# Swapping Side Chains on a Helical Minibinder for a Cacao EF-Hand Protein

The target is a calcium-binding EF-hand family protein from *Theobroma cacao*, possibly one domain of it. The binder is a minibinder of 86 residues.

Target sequence: MAQFSQRSGQSADALKKKLEGVFNSYAKGGSLNNSQLREAFEHLGAKMPHKETEEAMNYADKNKDNVIRGDEEMNSLVQYALQKGYGEDA
Starting binder sequence: QLQLERELNQLIQELEELKKISKYGMYIEDIITAGKRQDPEVAEMNYNYYLMKRSKTPPTPADKLTMKHTEKMIKVLRKLKKLRNQ

Co-folded model of the target and the binder:
């Protein structure tokens, strides 16, 4: 009864690509502002989308221009979301 | 249950108007979102976050109305949740 089968499609690389896809789908014009990021976290099931947006922006917005732009900041955003458990199946 | 849903809708409408004039509008938006989903636990989480951010300054009349309507909304949400779980 305590045996668990491994779930397919749940590797860290698969979750990373899934999250990249979600954030990119909200990145109108190649970047994410606060409003777009809030919508992305709401889509991902965040209970507190604005709080998550503030924390994610603080983590990933390297040049402090209040947008997530470019590969470096997008990778940081995805890493933040992975650490928080986003993208996992319920 | 129909009366509770009418009350919920009225409180959400009032919060939508307060969101437009509040400097805490984004926090109020998250409260409203939880209310529309009828999730009292998430509404309370977002309300507590709003309270923390707002507490840095004395409350305005709009802040007082926001708190009053949100607290009432959370009570209504809890009653609706209890009815759903029966």
């Amino acid at each position: 009864m305590a045996q668990f089968s491994q779930r397919s499609g749940q590797s860290a690389d698969a979750l990373k690509k899934k999250l990249e896809g979600v954030f990119n789908s909200y990145a109108k014009g190649g970047s994410l502002n606060n409003s777009q990021l809030r919508e992305a976290f709401e889509h991902l099931g965040a209970k507190m989308p604005h709080k998550e947006t503030e924390e994610a922006m603080n983590y990933a917005d390297k040049n402090k221009d209040n947008v997530i732009r470019g590969d470096e900041e997008m990778n940081s955003l995805v890493q933040y979301a992975l650490q928080k458990g986003y993208g996992e199946d319920a | 249950q129909l009366q509770l849903e009418r009350e919920l809708n009225q409180l959400i409408q009032e919060l939508e108007e307060l969101k437009k004039i509040s400097k805490y509008g984004m926090y109020i938006e998250d409260i409203i979102t939880a209310g529309k989903r009828q999730d009292p636990e998430v509404a309370e989480m977002n309300y507590n976050y709003y309270l923390m951010k707002r507490s840095k300054t004395p409350p305005t009349p709009a802040d007082k109305l926001t708190m009053k309507h949100t607290e009432k909304m959370i009570k209504v949400l809890r009653k609706l949740k209890k009815l759903r779980n029966q």

Structures and outcomes alike are computed, not measured: each verdict on binding comes from scoring the interface in a predicted structure.

The site on the target combines helical residues (Asn34, Ser35, Arg38, Glu42, Pro49, His50, Lys51, Glu54) with two loop residues, Lys47 and Met48. It is a charged surface with a few less polar patches. The binder meets it with helices 2 and 3. On helix 2, Met26 and Tyr27 lie against His50, Glu29 and Asp30 pair with Arg38, Thr33 hydrogen-bonds to Arg38, and Arg37 pairs with Glu42. On helix 3, Val42, Met45 and Asn46 cover Lys47 and Met48, while Tyr49 and Lys53 reach Glu54. The starting design is the first working design, and each trial is compared with the working design of the moment.

**Trial 1.** The swap is Tyr49Met, on binder helix 3. Tyr49 rests against the target's Met48 and Lys51 and hydrogen-bonds to its Glu54. Predicted binding is much weaker, and the working design stands. The model no longer settles on a way of docking. Methionine can still offer a greasy surface but cannot hydrogen-bond to Glu54, which probably matters here.

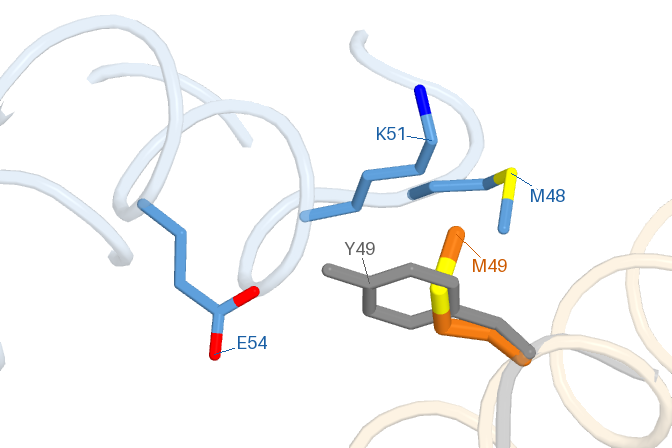
Tyr49Met, with the old side chain in gray, the new one in orange and the target's Met48, Lys51 and Glu54 in blue, the variant laid onto the earlier design's pose. Throughout, dashed lines are the polar contacts of just the one model drawn; some don't hold up in repeat predictions, and the text doesn't count them.

**Trial 2.** Glu29Gln changes a helix 2 residue that lies against the target's Arg38 and forms a salt bridge with it. This swap is expected to enhance affinity, and it is carried forward. Gln29 keeps the packing but gives up the salt bridge. Elsewhere, Thr33 gains a hydrogen bond to Glu42, while Arg37 loses its salt bridge with Glu42 and Met45 its packing on Lys47. Asp30 still pairs with Arg38, so a second acid may be dispensable, though the contacts do not show why losing it helps.

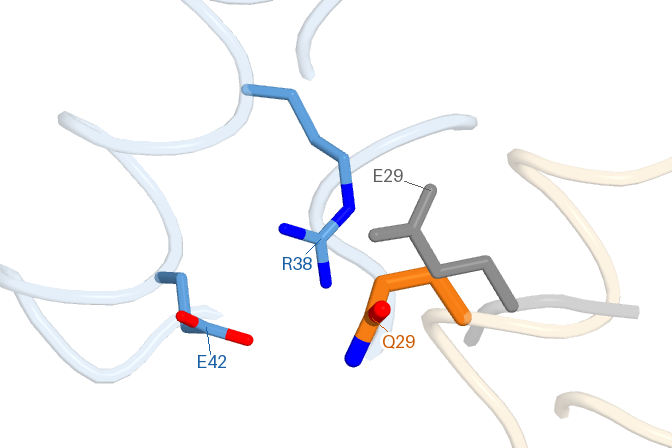
Glu29Gln, shown with the target's Arg38 and Glu42.

**Trial 3.** Arg37His + Tyr49Phe touches both binding helices. In the working design Arg37 hydrogen-bonds to the backbone of the target's Glu42 and Ala46, and Tyr49 has the contacts described in trial 1. Much weaker binding is predicted, so neither swap is kept. No docking can be trusted for the pair. Phenylalanine keeps the ring but lacks the hydroxyl, which may contribute; the histidine could equally be at fault.

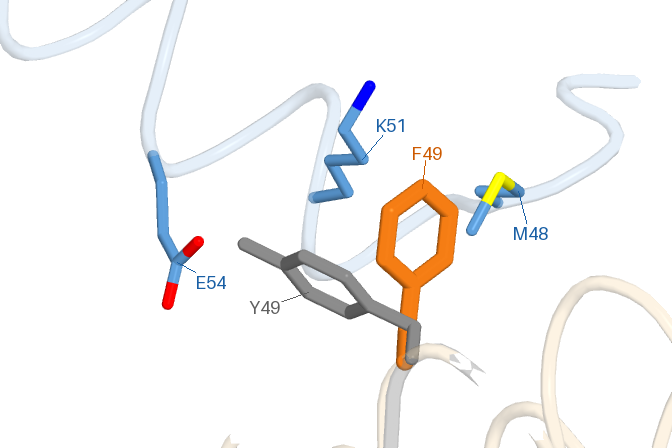
Tyr49Phe, shown with the target's Met48, Lys51 and Glu54, the variant laid onto the earlier design's pose.

**Trial 4.** Asp30Glu lengthens an acid on helix 2. Asp30 forms a salt bridge with the target's Arg38, lies against Pro49 and His50, and hydrogen-bonds to the backbone of His50. The swap is expected to reduce affinity by a large margin, and Asp30 stays. The model finds no dependable pose for the variant. Since the charge is unchanged, the extra length is the likely problem.

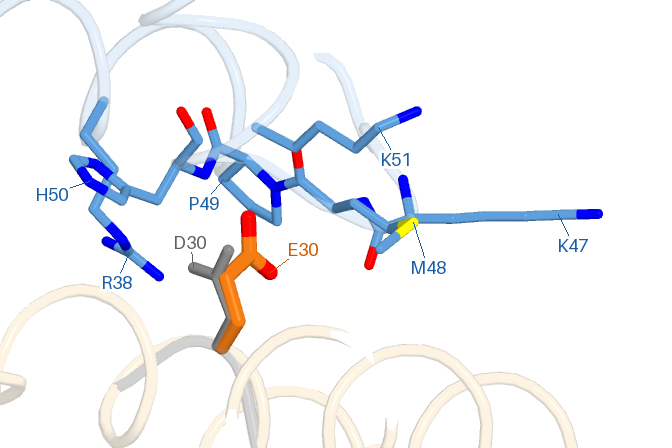
Asp30Glu, shown with the target's Arg38, Lys47, Met48, Pro49, His50 and Lys51, the variant laid onto the earlier design's pose.

**Trial 5.** Arg37Leu + Lys53Ala removes two positive charges. Arg37 holds the backbone of the target's Glu42 and Ala46; Lys53, on helix 3, makes only slight contact with Glu54. Predicted binding falls sharply, and the working design is unchanged. The interface is not reliably formed. Leucine cannot replace arginine's hydrogen bonds, a plausible cause, but the trial does not separate the two swaps.

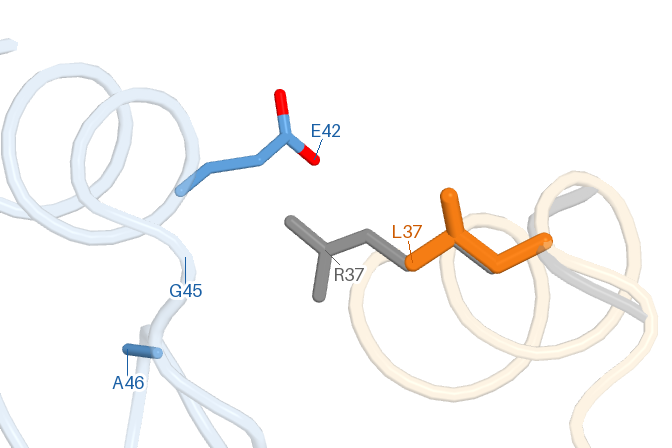
Arg37Leu, shown with the target's Glu42, Gly45 and Ala46, the variant laid onto the earlier design's pose.

**Trial 6.** Tyr49Ile puts a branched, greasy side chain where Tyr49 packs on the target's Met48 and Lys51 and hydrogen-bonds to Glu54. The result is much weaker predicted binding, and Tyr49 remains. Again the docking is uncertain. Like methionine, isoleucine has neither the ring nor the hydroxyl, so greasiness alone seems insufficient.

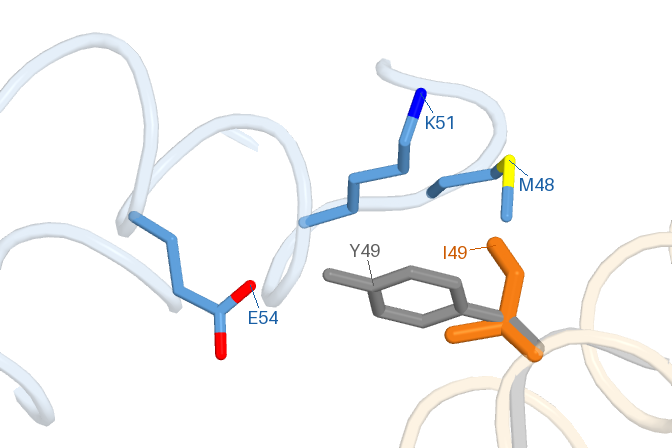
Tyr49Ile, shown with the target's Met48, Lys51 and Glu54, the variant laid onto the earlier design's pose.

**Trial 7.** Met26Leu + Arg37Ile alters two helix 2 residues. Met26 lies against the target's Ser35 and His50, and Arg37 hydrogen-bonds to the backbone of Glu42 and Ala46. The pair is expected to reduce affinity greatly, and it is dropped. No pose is predicted with confidence. Isoleucine cannot make arginine's polar contacts, which may explain the loss, but the share due to Met26Leu is unknown.

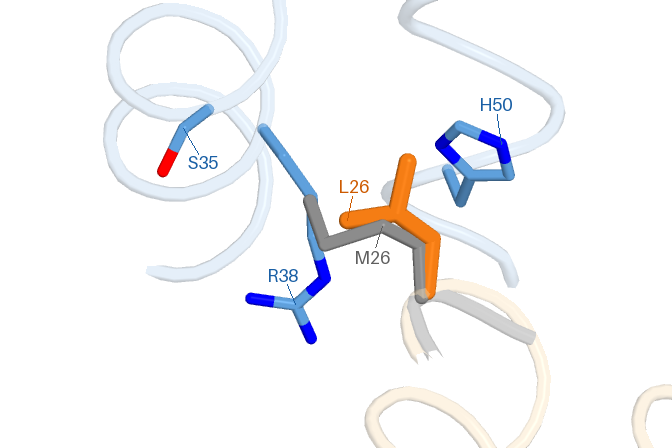
Met26Leu, shown with the target's Ser35, Arg38 and His50, the variant laid onto the earlier design's pose.

**Trial 8.** Glu5Lys reverses a charge on helix 1, at a residue with no lasting contact to the target. Predicted binding is about the same, and the swap is not adopted. Lys5 also stays clear of the target, although Tyr27 now packs on Glu54. A position this detached would be expected to have little direct influence.

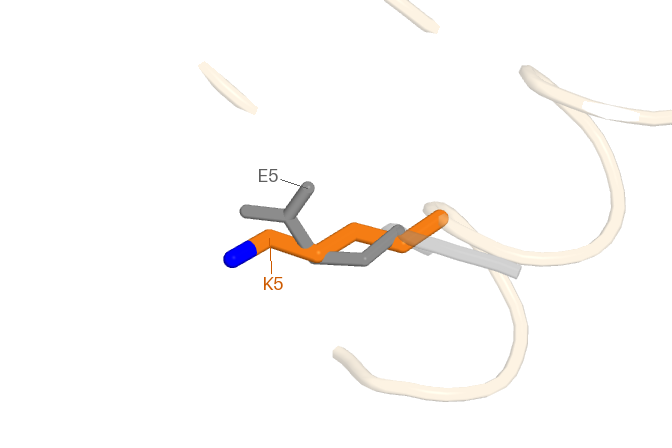
Glu5Lys, with no target residue close enough to be drawn.

**Trial 9.** Thr33Asn + Lys53Tyr changes one residue on each binding helix. Thr33 hydrogen-bonds to the target's Arg38 and Glu42 and packs on Glu42; Lys53 slightly touches Glu54. Predicted binding is weaker, and the working design carries on. Neither new side chain has a dependable placement. Tyrosine gives up the positive charge facing Glu54, one possible reason, but the asparagine may also contribute.

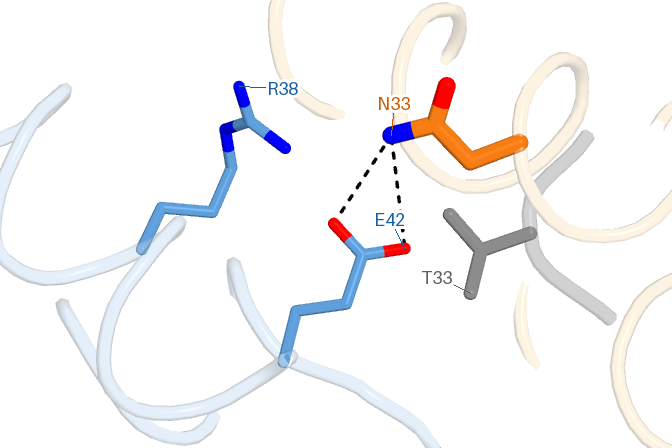
Thr33Asn, shown with the target's Arg38 and Glu42.

**Trial 10.** Tyr49His + Lys53Gln changes two helix 3 residues that face the target's Glu54. Tyr49 hydrogen-bonds to it and packs on Met48 and Lys51, while Lys53 makes light contact. Much weaker binding is predicted, and both original residues stay. The predicted docking is not trustworthy. Histidine is aromatic and polar yet smaller than tyrosine, so it may fill the place poorly, though glutamine's loss of charge is also in play.

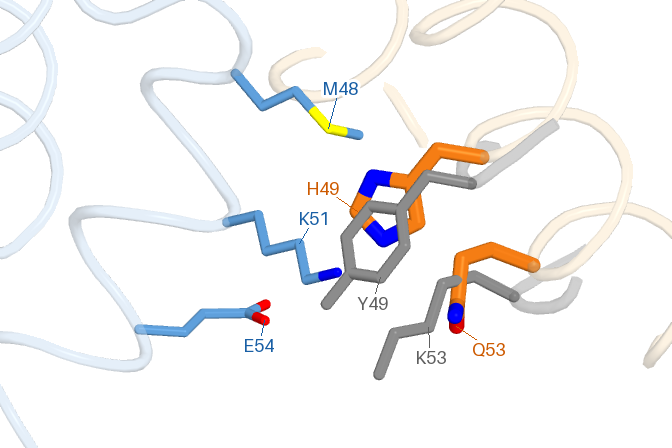
Tyr49His and Lys53Gln, shown with the target's Met48, Lys51 and Glu54.

**Trial 11.** Asp30His + Lys53Met replaces the acid that pairs with the target's Arg38, touches Pro49 and His50, and hydrogen-bonds to the backbone of His50, along with the lysine near Glu54. The pair is expected to reduce affinity, and the working design keeps its place. No clear set of contacts emerges. Histidine lacks the negative charge that suits Arg38, a likely handicap, but the methionine is not ruled out.

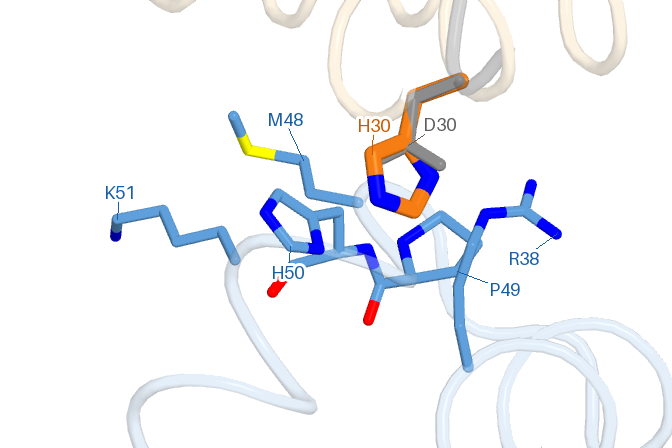
Asp30His, shown with the target's Arg38, Met48, Pro49, His50 and Lys51, the variant laid onto the earlier design's pose.

**Trial 12.** Asp30Met tests the same position alone, with the same contacts to the target's Arg38, Pro49 and His50 at stake. Predicted binding is much weaker, and Asp30 is retained. The model gives no reliable pose. An uncharged methionine cannot form the salt bridge with Arg38, which probably accounts for part of the loss.

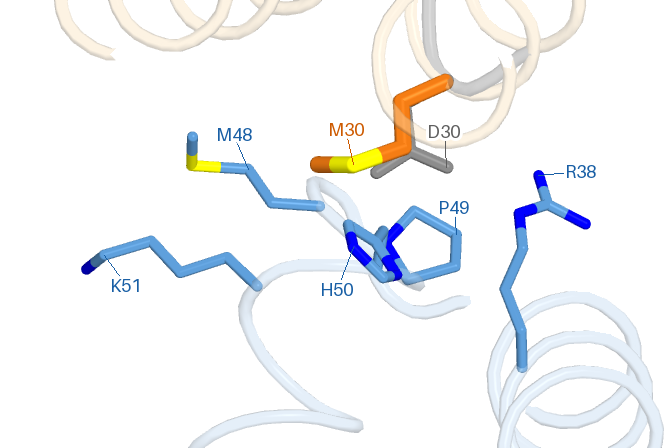
Asp30Met, shown with the target's Arg38, Met48, Pro49, His50 and Lys51, the variant laid onto the earlier design's pose.

**Trial 13.** Met26Phe + Asp30Asn enlarges one helix 2 residue and neutralizes another. Met26 packs on the target's Ser35 and His50; Asp30 pairs with Arg38 and also engages Pro49 and His50. Weaker binding is predicted, and neither swap is kept. The binder docks differently, and neither new residue holds a steady contact with the target. Losing the charge opposite Arg38 may be involved, but phenylalanine's bulk could matter too.

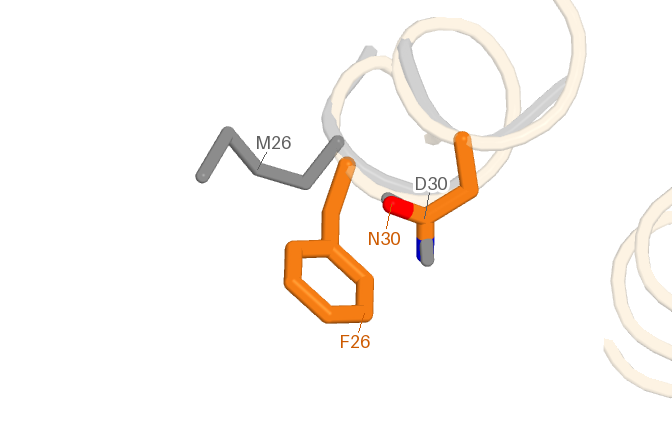
Met26Phe and Asp30Asn, with the old binder laid onto the new pose and no target residue close enough to be drawn.

**Trial 14.** Gln29Lys + Arg54Ile pairs a helix 2 residue that packs on the target's Arg38 with a helix 3 residue that has no steady target contact. Predicted affinity is essentially unchanged, so the working design stays as it is. Lys29 still packs on Arg38 and gains a salt bridge with Glu39, while Arg37 regains one with Glu42. Thr33, however, loses its contacts with Glu42, and Arg37 its hydrogen bond to that residue's backbone. Lys29 also brings like charge close to Arg38, which may offset the gains.

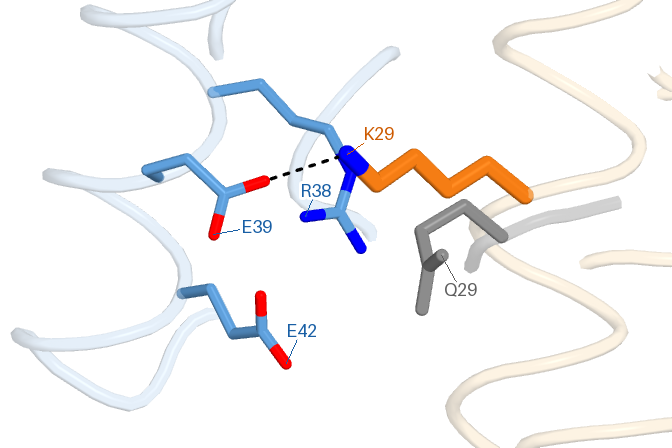
Gln29Lys, shown with the target's Arg38, Glu39 and Glu42.

**Trial 15.** Tyr27Glu + Gln29Glu adds two acids to helix 2. Tyr27 lies against the target's His50 and hydrogen-bonds to Glu54; Gln29 packs on Arg38. The pair is expected to reduce affinity severely, and it is set aside. The docking is no longer well defined. Glu27 would bring negative charge toward Glu54, a probable source of repulsion, though the effects of the two swaps remain entangled.

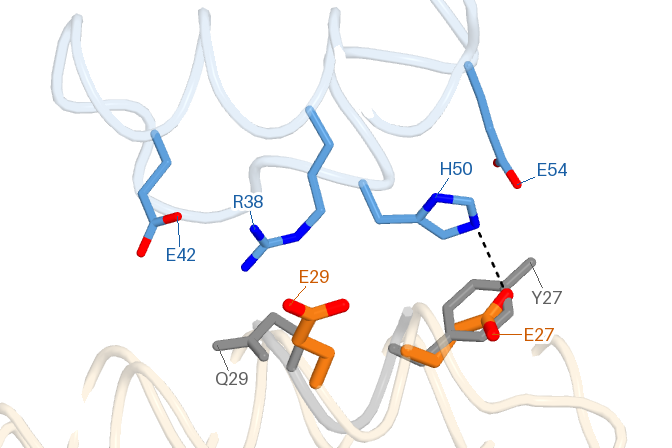
Tyr27Glu and Gln29Glu, shown with the target's Arg38, Glu42, His50 and Glu54.

**Trial 16.** Met26Leu + Thr33Ser makes two conservative changes on helix 2. Met26 packs on the target's Ser35 and His50; Thr33 hydrogen-bonds to Arg38 and Glu42 and packs on Glu42. Predicted binding is stronger, and both swaps join the working design. Leu26 now packs on Asn34 and His50, and Ser33 keeps both hydrogen bonds. Tyr27 adds packing on Glu54, and Arg37 exchanges its backbone hydrogen bond at Glu42 for a salt bridge with that residue. Serine retains threonine's hydroxyl, which fits the preserved bonds, but the gain belongs to the pair.

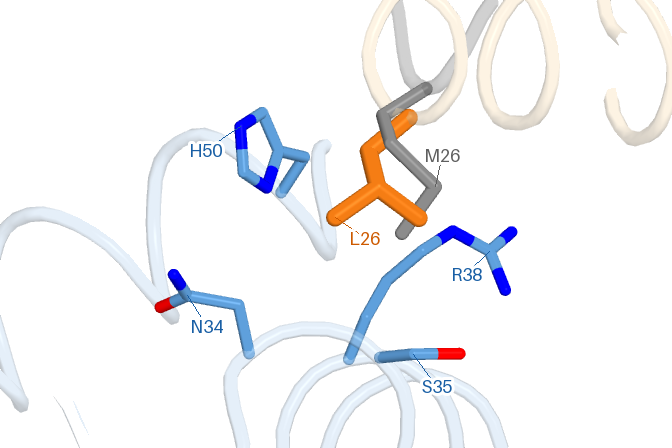
Met26Leu, shown with the target's Asn34, Ser35, Arg38 and His50.

**Trial 17.** Tyr27Thr + Lys53Tyr alters two residues that meet the target's Glu54. Tyr27 packs on His50 and Glu54 and hydrogen-bonds to Glu54; Lys53 now forms a salt bridge with it. Predicted binding is much weaker, and the working design is kept. No firm pose remains. Threonine is too small to replace tyrosine's broad surface, a likely factor, while the lost lysine charge may add to the damage.

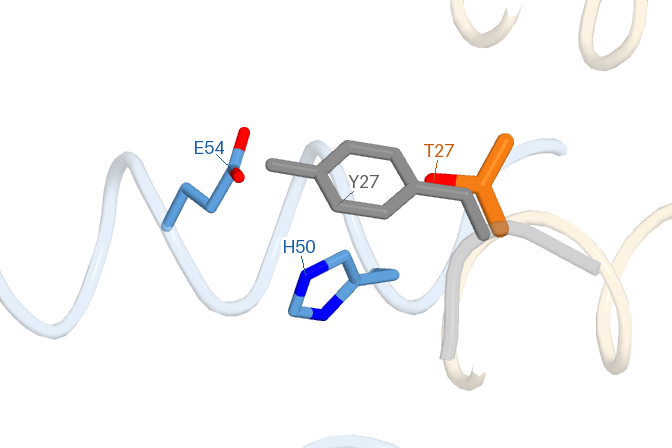
Tyr27Thr, shown with the target's His50 and Glu54, the variant laid onto the earlier design's pose.

**Trial 18.** Asn9Gln + Gly25Ala changes one residue on helix 1 and one on helix 2, neither in steady contact with the target. The pair is expected to enhance affinity, and it is carried forward. Both new residues remain off the target, but neighboring Leu26 gains packing on Arg38. Alanine favors a helix more than glycine does, so a steadier helix 2 is possible, although the trial does not isolate either swap.

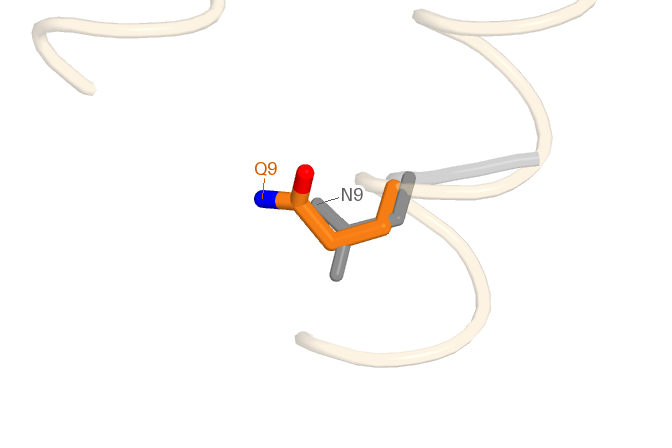
Asn9Gln, with no target residue close enough to be drawn.

The last working design is the best overall, with predicted binding far stronger than at the start. It carries Asn9Gln, Gly25Ala, Met26Leu, Glu29Gln and Thr33Ser.

Final binder sequence: QLQLERELQQLIQELEELKKISKYALYIQDIISAGKRQDPEVAEMNYNYYLMKRSKTPPTPADKLTMKHTEKMIKVLRKLKKLRNQ

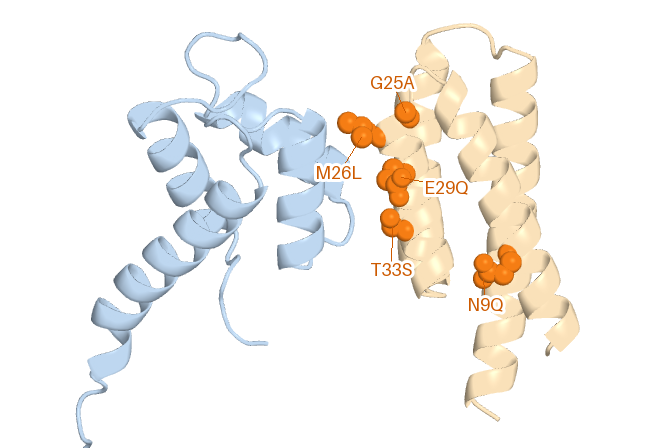
The whole final complex, with the target in pale blue, the binder in pale orange and the side chains that differ from the start as orange spheres.

What does this target want from a binder? The predictions favor an acid of aspartate's length at position 30, facing Arg38, Pro49 and His50: glutamate and methionine each fail there alone, and histidine and asparagine do poorly in pairs. They favor tyrosine at 49, against Met48, Lys51 and Glu54, since neither methionine nor isoleucine substitutes for it.

Other preferences are less certain because the swaps came in pairs. Tyrosine at 27 suits His50 and Glu54, arginine at 37 suits the Glu42 region, and lysine at 53 suits Glu54; every trial that replaces one of them is predicted to bind more weakly. At 29, neutral glutamine is favored over glutamate, and lysine brings no clear gain. Leucine at 26 and a small hydroxyl residue at 33 work well together. Val42, Met45 and Asn46 cover Lys47 and Met48 in the final model, but no trial tests them.

The things to avoid are greasy replacements for Tyr49, loss or lengthening of the acid at 30, and, more tentatively, added negative charge near Glu54 or loss of the positive charges at 37 and 53. Residues away from the interface also deserve attention, as the final pair suggests.